Editing a nanobody against a cupin domain-containing protein

The target is a cupin domain-containing protein from Pseudomonadota, and the sequence shown may be only one domain of it. Cupins are known for a compact, barrel-like fold built from β-strands.

Target sequence: MIIFDEAASVELAPWPELAELSFVRVLDGSPVHKGVHLFGDFNSPLQAGVWECSEGKFKYTYPGNEICVIVEGMVDIIDMSGHVTALKAGSVFFTIKGESVVWDIKKKIRKIFMVS

The binder is a nanobody, a single antibody domain that grips mainly through three loops: CDR1, CDR2 and CDR3.

Starting binder sequence: QVQLQESGGGLVMTGGSLRLSCAVSGRIFSSLFVAWFRQAPGKEREFVSGMFWGTGTTYSADSVKDRFTISRDKTKNTVYLQMNSLKPEDTAVYYCAAKYIIGGDESLDEDSFKYWGQGTQVTVSS

Residues are numbered sequentially along each chain, not by an antibody scheme.

The site on the target is mostly loops. One stretch runs through P14, W15, P16 and E17 into a short helical piece with A19 and E20, then on to L21, S22 and F23. A second loop runs from D41 through F42, N43 and S44 to P45, and a third contributes P63 and G64. Strand residues H33, Q47, Y60 and V115 complete the site. It therefore offers greasy and aromatic surface, acidic spots at E17, E20 and D41, and a polar patch around N43.

Every structure and every effect described here comes from computation, not from an experiment, so whether any of these sequences really binds is unknown. Each variant is compared with the parent sequence, meaning the best one so far. After reading each edit, try to guess the outcome before going on.

Variant 1 is S30D + I102L. In the parent sequence, the binder's S30, in CDR1, only grazes the target's F42. The binder's I102, in CDR3, sits against W15, P16, L21 and F42 of the target. Grafting S30D + I102L onto the parent sequence is predicted to improve its grip on the target, and the pair is carried forward. L102 keeps W15, L21 and F42 but loses P16, while D30 has no steady contact. These contacts don't explain the gain, and the two edits can't be separated.

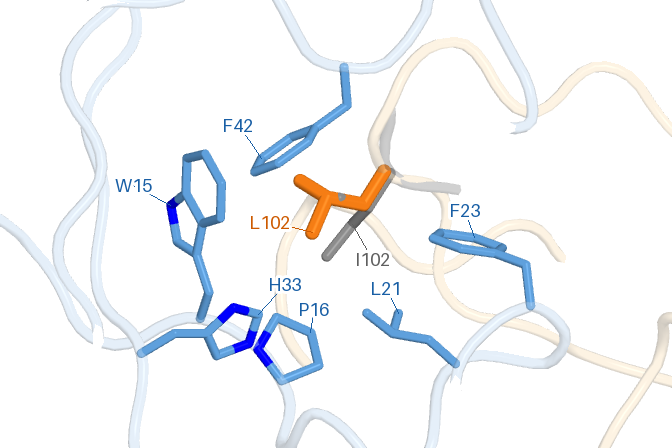
Close-up of I102L, with the old side chain in gray, the new one in orange, and target residues including W15, P16, L21 and F42 in blue. Dashes in these pictures mark polar contacts in a single prediction; the description keeps to bonds found in a majority of the models.

Variant 2 is K114W. K114 lies late in CDR3 and rests against the target's E20; in the starting model its side chain also hydrogen-bonds to the backbone of A19. The computed annotation for K114W is "probably a much worse binder", so the parent sequence stays as it is. The model gives no trustworthy placement for W114, so its new contacts can't be read. A likely reason is charge: lysine is positive and suits acidic E20, whereas tryptophan is neutral and bulky.

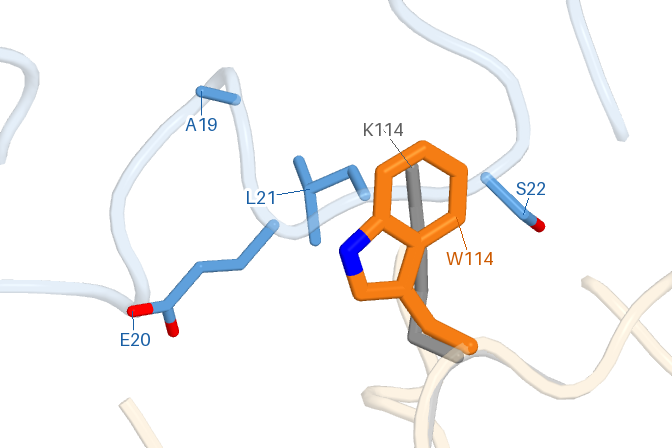
Close-up of K114W, with target residues A19, E20, L21 and S22.

Variant 3 is E106R. In the parent sequence, E106 in CDR3 has no steady contact with the target. In the predictions, E106R behaves as an improved binder, and it joins the parent sequence. The side chain of R106 now hydrogen-bonds to the backbone of N43 and lies against P45. Elsewhere, the binder's F52 picks up F42, and its Y59 gains a hydrogen bond to N43. Because this edit was made alone, the gain belongs to it. The likely reason is that a long, polar side chain puts an idle position to work.

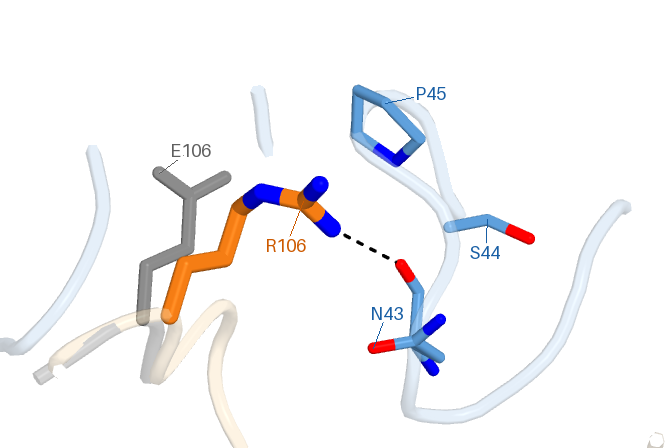
Close-up of E106R, with target residues N43, S44 and P45.

Variant 4 is F52A + T55S, both in CDR2. F52 covers D41, F42 and N43 of the target, while T55 only grazes D41. Grafting F52A + T55S onto the parent sequence is predicted to improve its grip on the target, and both edits are kept. A52 touches only N43, and S55 makes slight contact with D41 and N43. Meanwhile, in CDR1, I28 gains P14, W15 and P16 as F29 gives up W15 and P16. Removing the large phenylalanine may let the loops resettle, but that is an inference, and neither edit was tested alone.

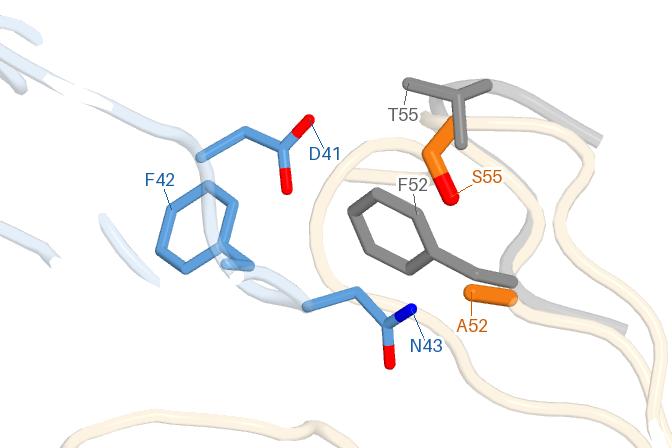
Close-up of F52A + T55S, with target residues D41, F42 and N43.

Variant 5 is I28T + T57I. I28 in CDR1 now nestles against P14, W15 and P16, while T57 in CDR2 only brushes N43. The computed annotation for I28T + T57I is "probably a worse binder", and the parent sequence is kept. T28 holds on to P16 alone, and I57 still only brushes N43. Elsewhere, L102 gains P16 and D105 loses F23. A plausible reason is that the smaller, more polar threonine covers less of this greasy patch, though T57I could also contribute.

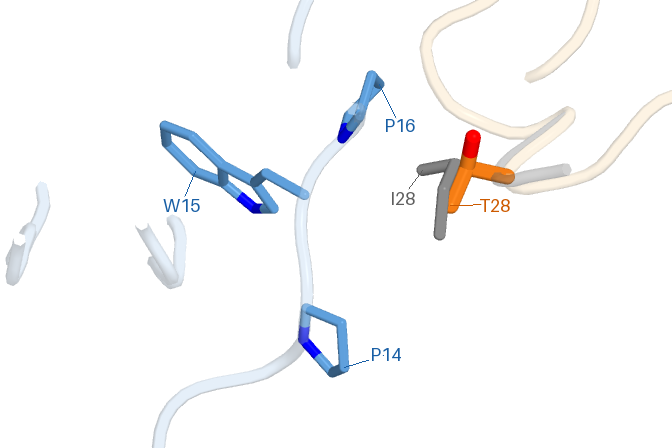
Close-up of I28T, with target residues P14, W15 and P16.

Variant 6 is Y100P + G104F, both in CDR3. Y100 sits against P16 and E20, and G104 lightly touches Q47, P63 and V115. In the predictions, Y100P + G104F behaves as a badly compromised binder, and the parent sequence stands. Neither new residue is placed reliably, so there are no new contacts to interpret. Proline stiffens a backbone and phenylalanine is far larger than glycine, so either change could disturb the loop; the pair doesn't say which matters more.

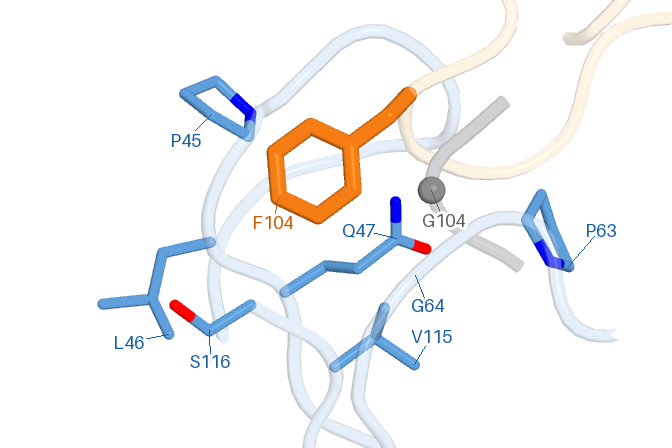
Close-up of G104F, with target residues including Q47, P63, G64 and V115.

Variant 7 is D30E + D105N. D30, which had no steady contact when it was introduced, now lies against F42. D105 in CDR3 sits against F23 and P63. Grafting D30E + D105N onto the parent sequence is predicted to loosen its grip on the target, so neither edit is kept. E30 only skims F42, while N105 touches the same two residues as before. The binder's S112 also loses its backbone hydrogen bond to S22. The weaker contact at position 30 and the lost hydrogen bond fit the result, but don't show which edit is responsible.

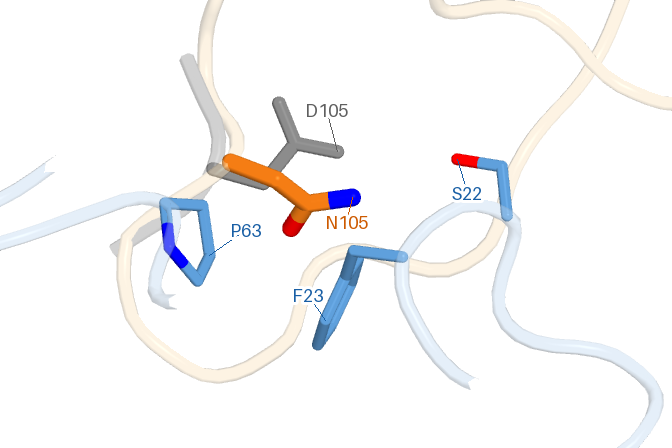
Close-up of D105N, with target residues S22, F23 and P63.

Variant 8 is Y59W + G104A. Y59 in CDR2 hydrogen-bonds to N43, and G104 lightly touches Q47, P63 and V115. The computed annotation for Y59W + G104A is "probably a much worse binder", and the parent sequence is unchanged. W59 still lies against N43 but no longer hydrogen-bonds to it, while A104 presses on V115 and S116. The lost hydrogen bond is one possible reason and the extra bulk at 104 another; the pair can't separate them.

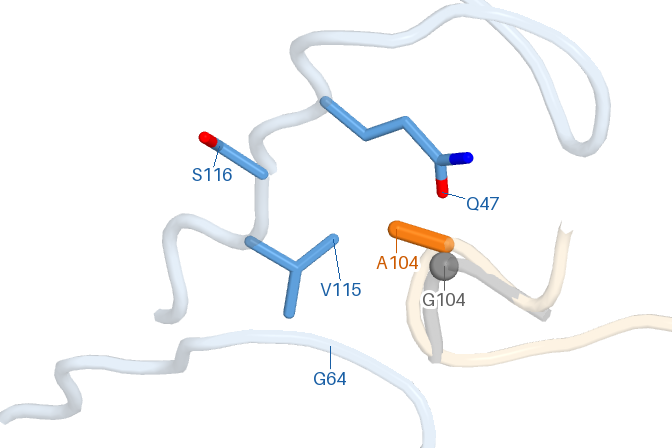
Close-up of G104A, with target residues Q47, G64, V115 and S116.

Variant 9 is S31A. S31 in CDR1 sits against P16 and F42. In the predictions, S31A behaves as a binder equivalent to the parent sequence, which is kept. A31 touches the same two residues, which suggests that the serine's hydroxyl adds little here. L102 gains P16 and D105 loses F23, the same two shifts seen with I28T + T57I, so those shifts alone probably don't account for that variant's weaker prediction.

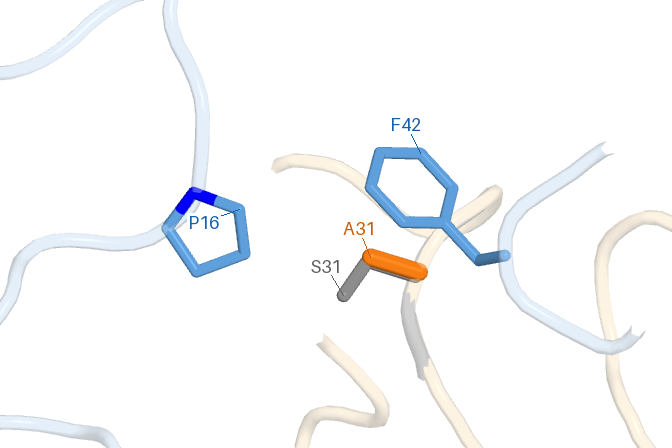
Close-up of S31A, with target residues P16 and F42.

Variant 10 is A52Y + G103W. A52 touches N43, and G103 in CDR3 pairs with the target's G64 through a backbone-to-backbone hydrogen bond. Grafting A52Y + G103W onto the parent sequence is predicted to loosen its grip on the target severely, so the edits are dropped. Y52 still touches N43. W103 keeps the G64 hydrogen bond and reaches W15, F23, W51, Y60, P63, F113 and V115. S55 gains a hydrogen bond to N43, and F29 replaces I28 against W15 and P16. More contacts do not mean a better prediction: the large side chain may fit only at the cost of strain.

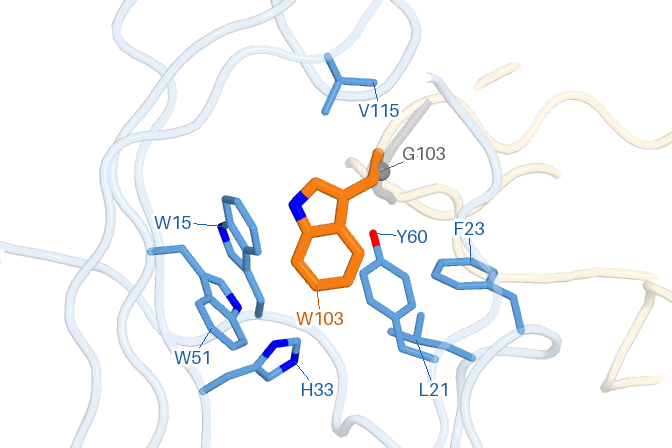
Close-up of G103W, with target residues including W15, F23, W51, Y60 and V115.

Variant 11 is S31M + G103I. S31 touches P16 and F42, and G103 holds its backbone hydrogen bond with G64. The computed annotation for S31M + G103I is "probably a much worse binder", and the parent sequence remains. M31 touches the same residues as S31, while I103 rests on Q47 and V115 and the hydrogen bond to G64 disappears. I28 again yields to F29 against W15 and P16, and S55 again hydrogen-bonds to N43. Losing the G64 pairing is a reasonable suspect, though S31M was not tested separately.

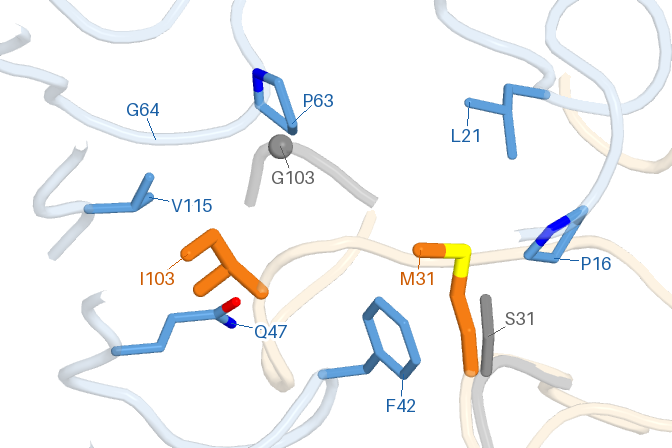
Close-up of S31M + G103I, with the old binder laid onto the new pose, and target residues including P16, F42, Q47, G64 and V115.

Variant 12 is A52Q + L102F. A52 touches N43, and L102 sits against W15, L21 and F42. In the predictions, A52Q + L102F behaves as a compromised binder, and the parent sequence is retained. Q52 still touches N43. F102 keeps all three of leucine's contacts and adds F23, H33 and Y60, while F29 once more takes over from I28 at W15 and P16. The larger aromatic ring touches more of the target yet is not favored, and this pair alone can't say which edit is at fault.

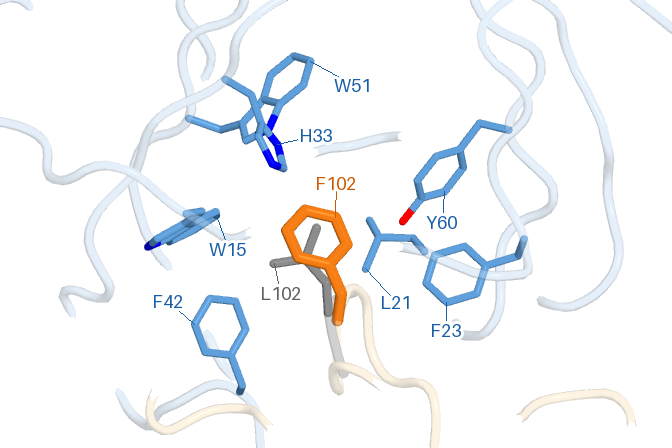
Close-up of L102F in the variant A52Q + L102F, with target residues including W15, L21, F23, H33 and F42.

Variant 13 is L102F alone, again replacing a leucine that sits against W15, L21 and F42. Grafting L102F onto the parent sequence is predicted to loosen its grip on the target, so leucine stays. F102 reaches W15, L21, F23, H33, W51 and Y60 but leaves F42, and I28 loses P14. This isolates the edit: L102F is enough to weaken the prediction without A52Q, whose own effect remains unknown. Phenylalanine's bulk may suit this spot less well than leucine, despite the longer list of contacts.

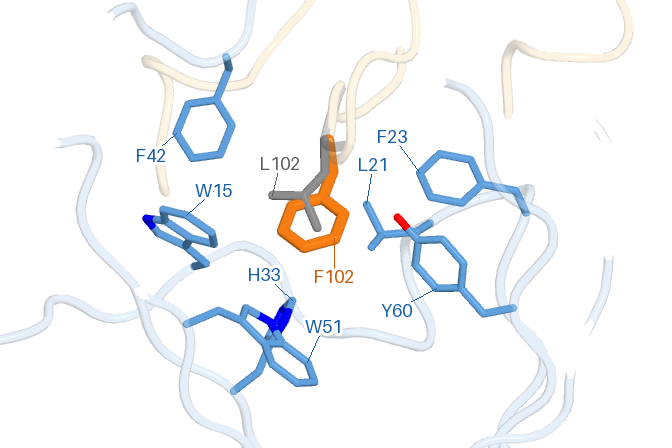
Close-up of L102F made alone, with target residues including W15, L21, F23, W51 and Y60.

Variant 14 is G104S + Y115V. G104 lightly touches Q47, P63 and V115, and Y115, at the end of CDR3, hydrogen-bonds to E20. The computed annotation for G104S + Y115V is "probably a much worse binder", and the parent sequence is kept. Neither new residue has a dependable placement. Valine's side chain cannot hydrogen-bond to E20, which may explain part of the loss, but G104S changes at the same time.

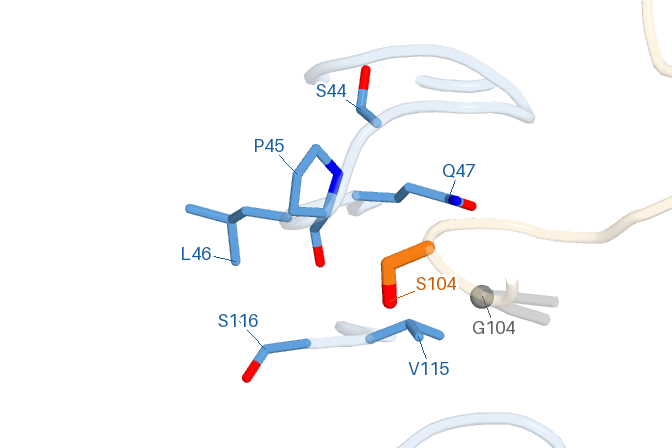
Close-up of G104S, with the variant laid onto the parent's pose, and target residues including Q47, V115 and S116.

Variant 15 is R27Y + Y100R. R27 in CDR1 forms a salt bridge with E17, and Y100 sits against P16 and E20. In the predictions, R27Y + Y100R behaves as a badly compromised binder, and the parent sequence is not replaced. Both new residues lack a reliable position. Tyrosine cannot form the salt bridge with E17, a likely part of the loss, although the exchange at position 100 can't be ruled out.

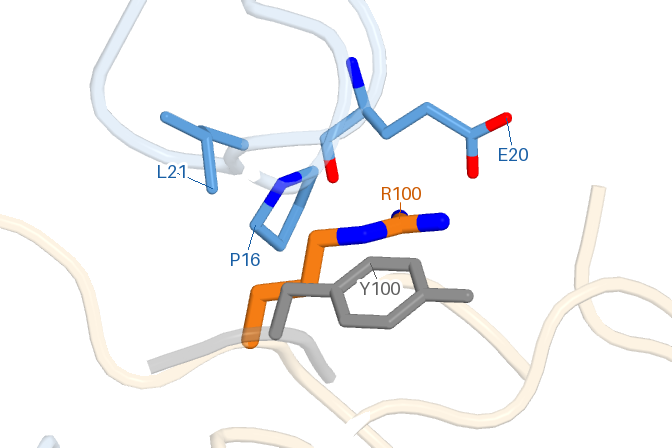
Close-up of Y100R, with the variant laid onto the parent's pose, and target residues P16, E20 and L21.

The overall best is the sequence reached with F52A + T55S. It differs from the starting binder by S30D, F52A, T55S, I102L and E106R, and is predicted to bind far better.

Final binder sequence: QVQLQESGGGLVMTGGSLRLSCAVSGRIFDSLFVAWFRQAPGKEREFVSGMAWGSGTTYSADSVKDRFTISRDKTKNTVYLQMNSLKPEDTAVYYCAAKYILGGDRSLDEDSFKYWGQGTQVTVSS

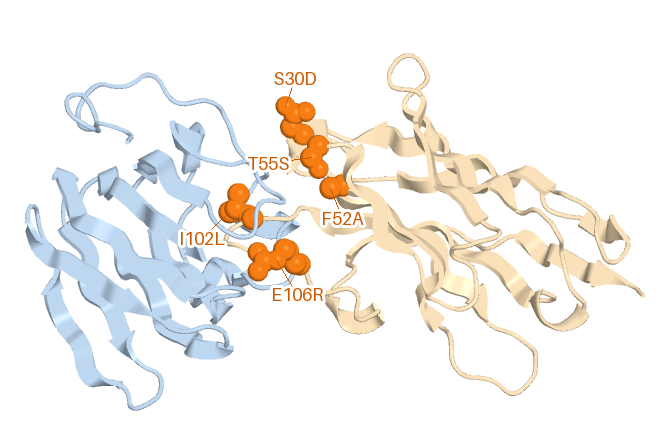
The whole final complex, with the target in pale blue, the binder in pale orange, and the side chains that differ from the start as orange spheres.

What does this target want from a binder? The predictions favor a greasy center of moderate size. L102 covers W15, L21 and F42, and phenylalanine there is disfavored even when tested alone. I28 covers P14, W15 and P16, and the one attempt to replace it, made alongside T57I, is weaker.

Around that center, charge and polarity should match the target. R27 faces E17, K114 faces E20 and the backbone of A19, and Y115 hydrogen-bonds to E20. K114W fails alone; changes at 27 and 115 fare badly too, but only in pairs. Y100, against P16 and E20, looks worth keeping, since proline and arginine both appear in much weaker pairs.

Near N43, Y59 supplies a hydrogen bond, and a small residue at 52 appears to suffice. R106 is the clearest single gain, although in the final model its lasting contact is with P45. Position 31 is tolerant: serine and alanine are predicted to perform alike.

At G103 and G104, the predictions favor keeping glycine. Every larger residue tried there comes with a much weaker prediction, though always beside a second edit. The broader advice is to avoid bulk in tight places and not to judge an edit by how many contacts it adds.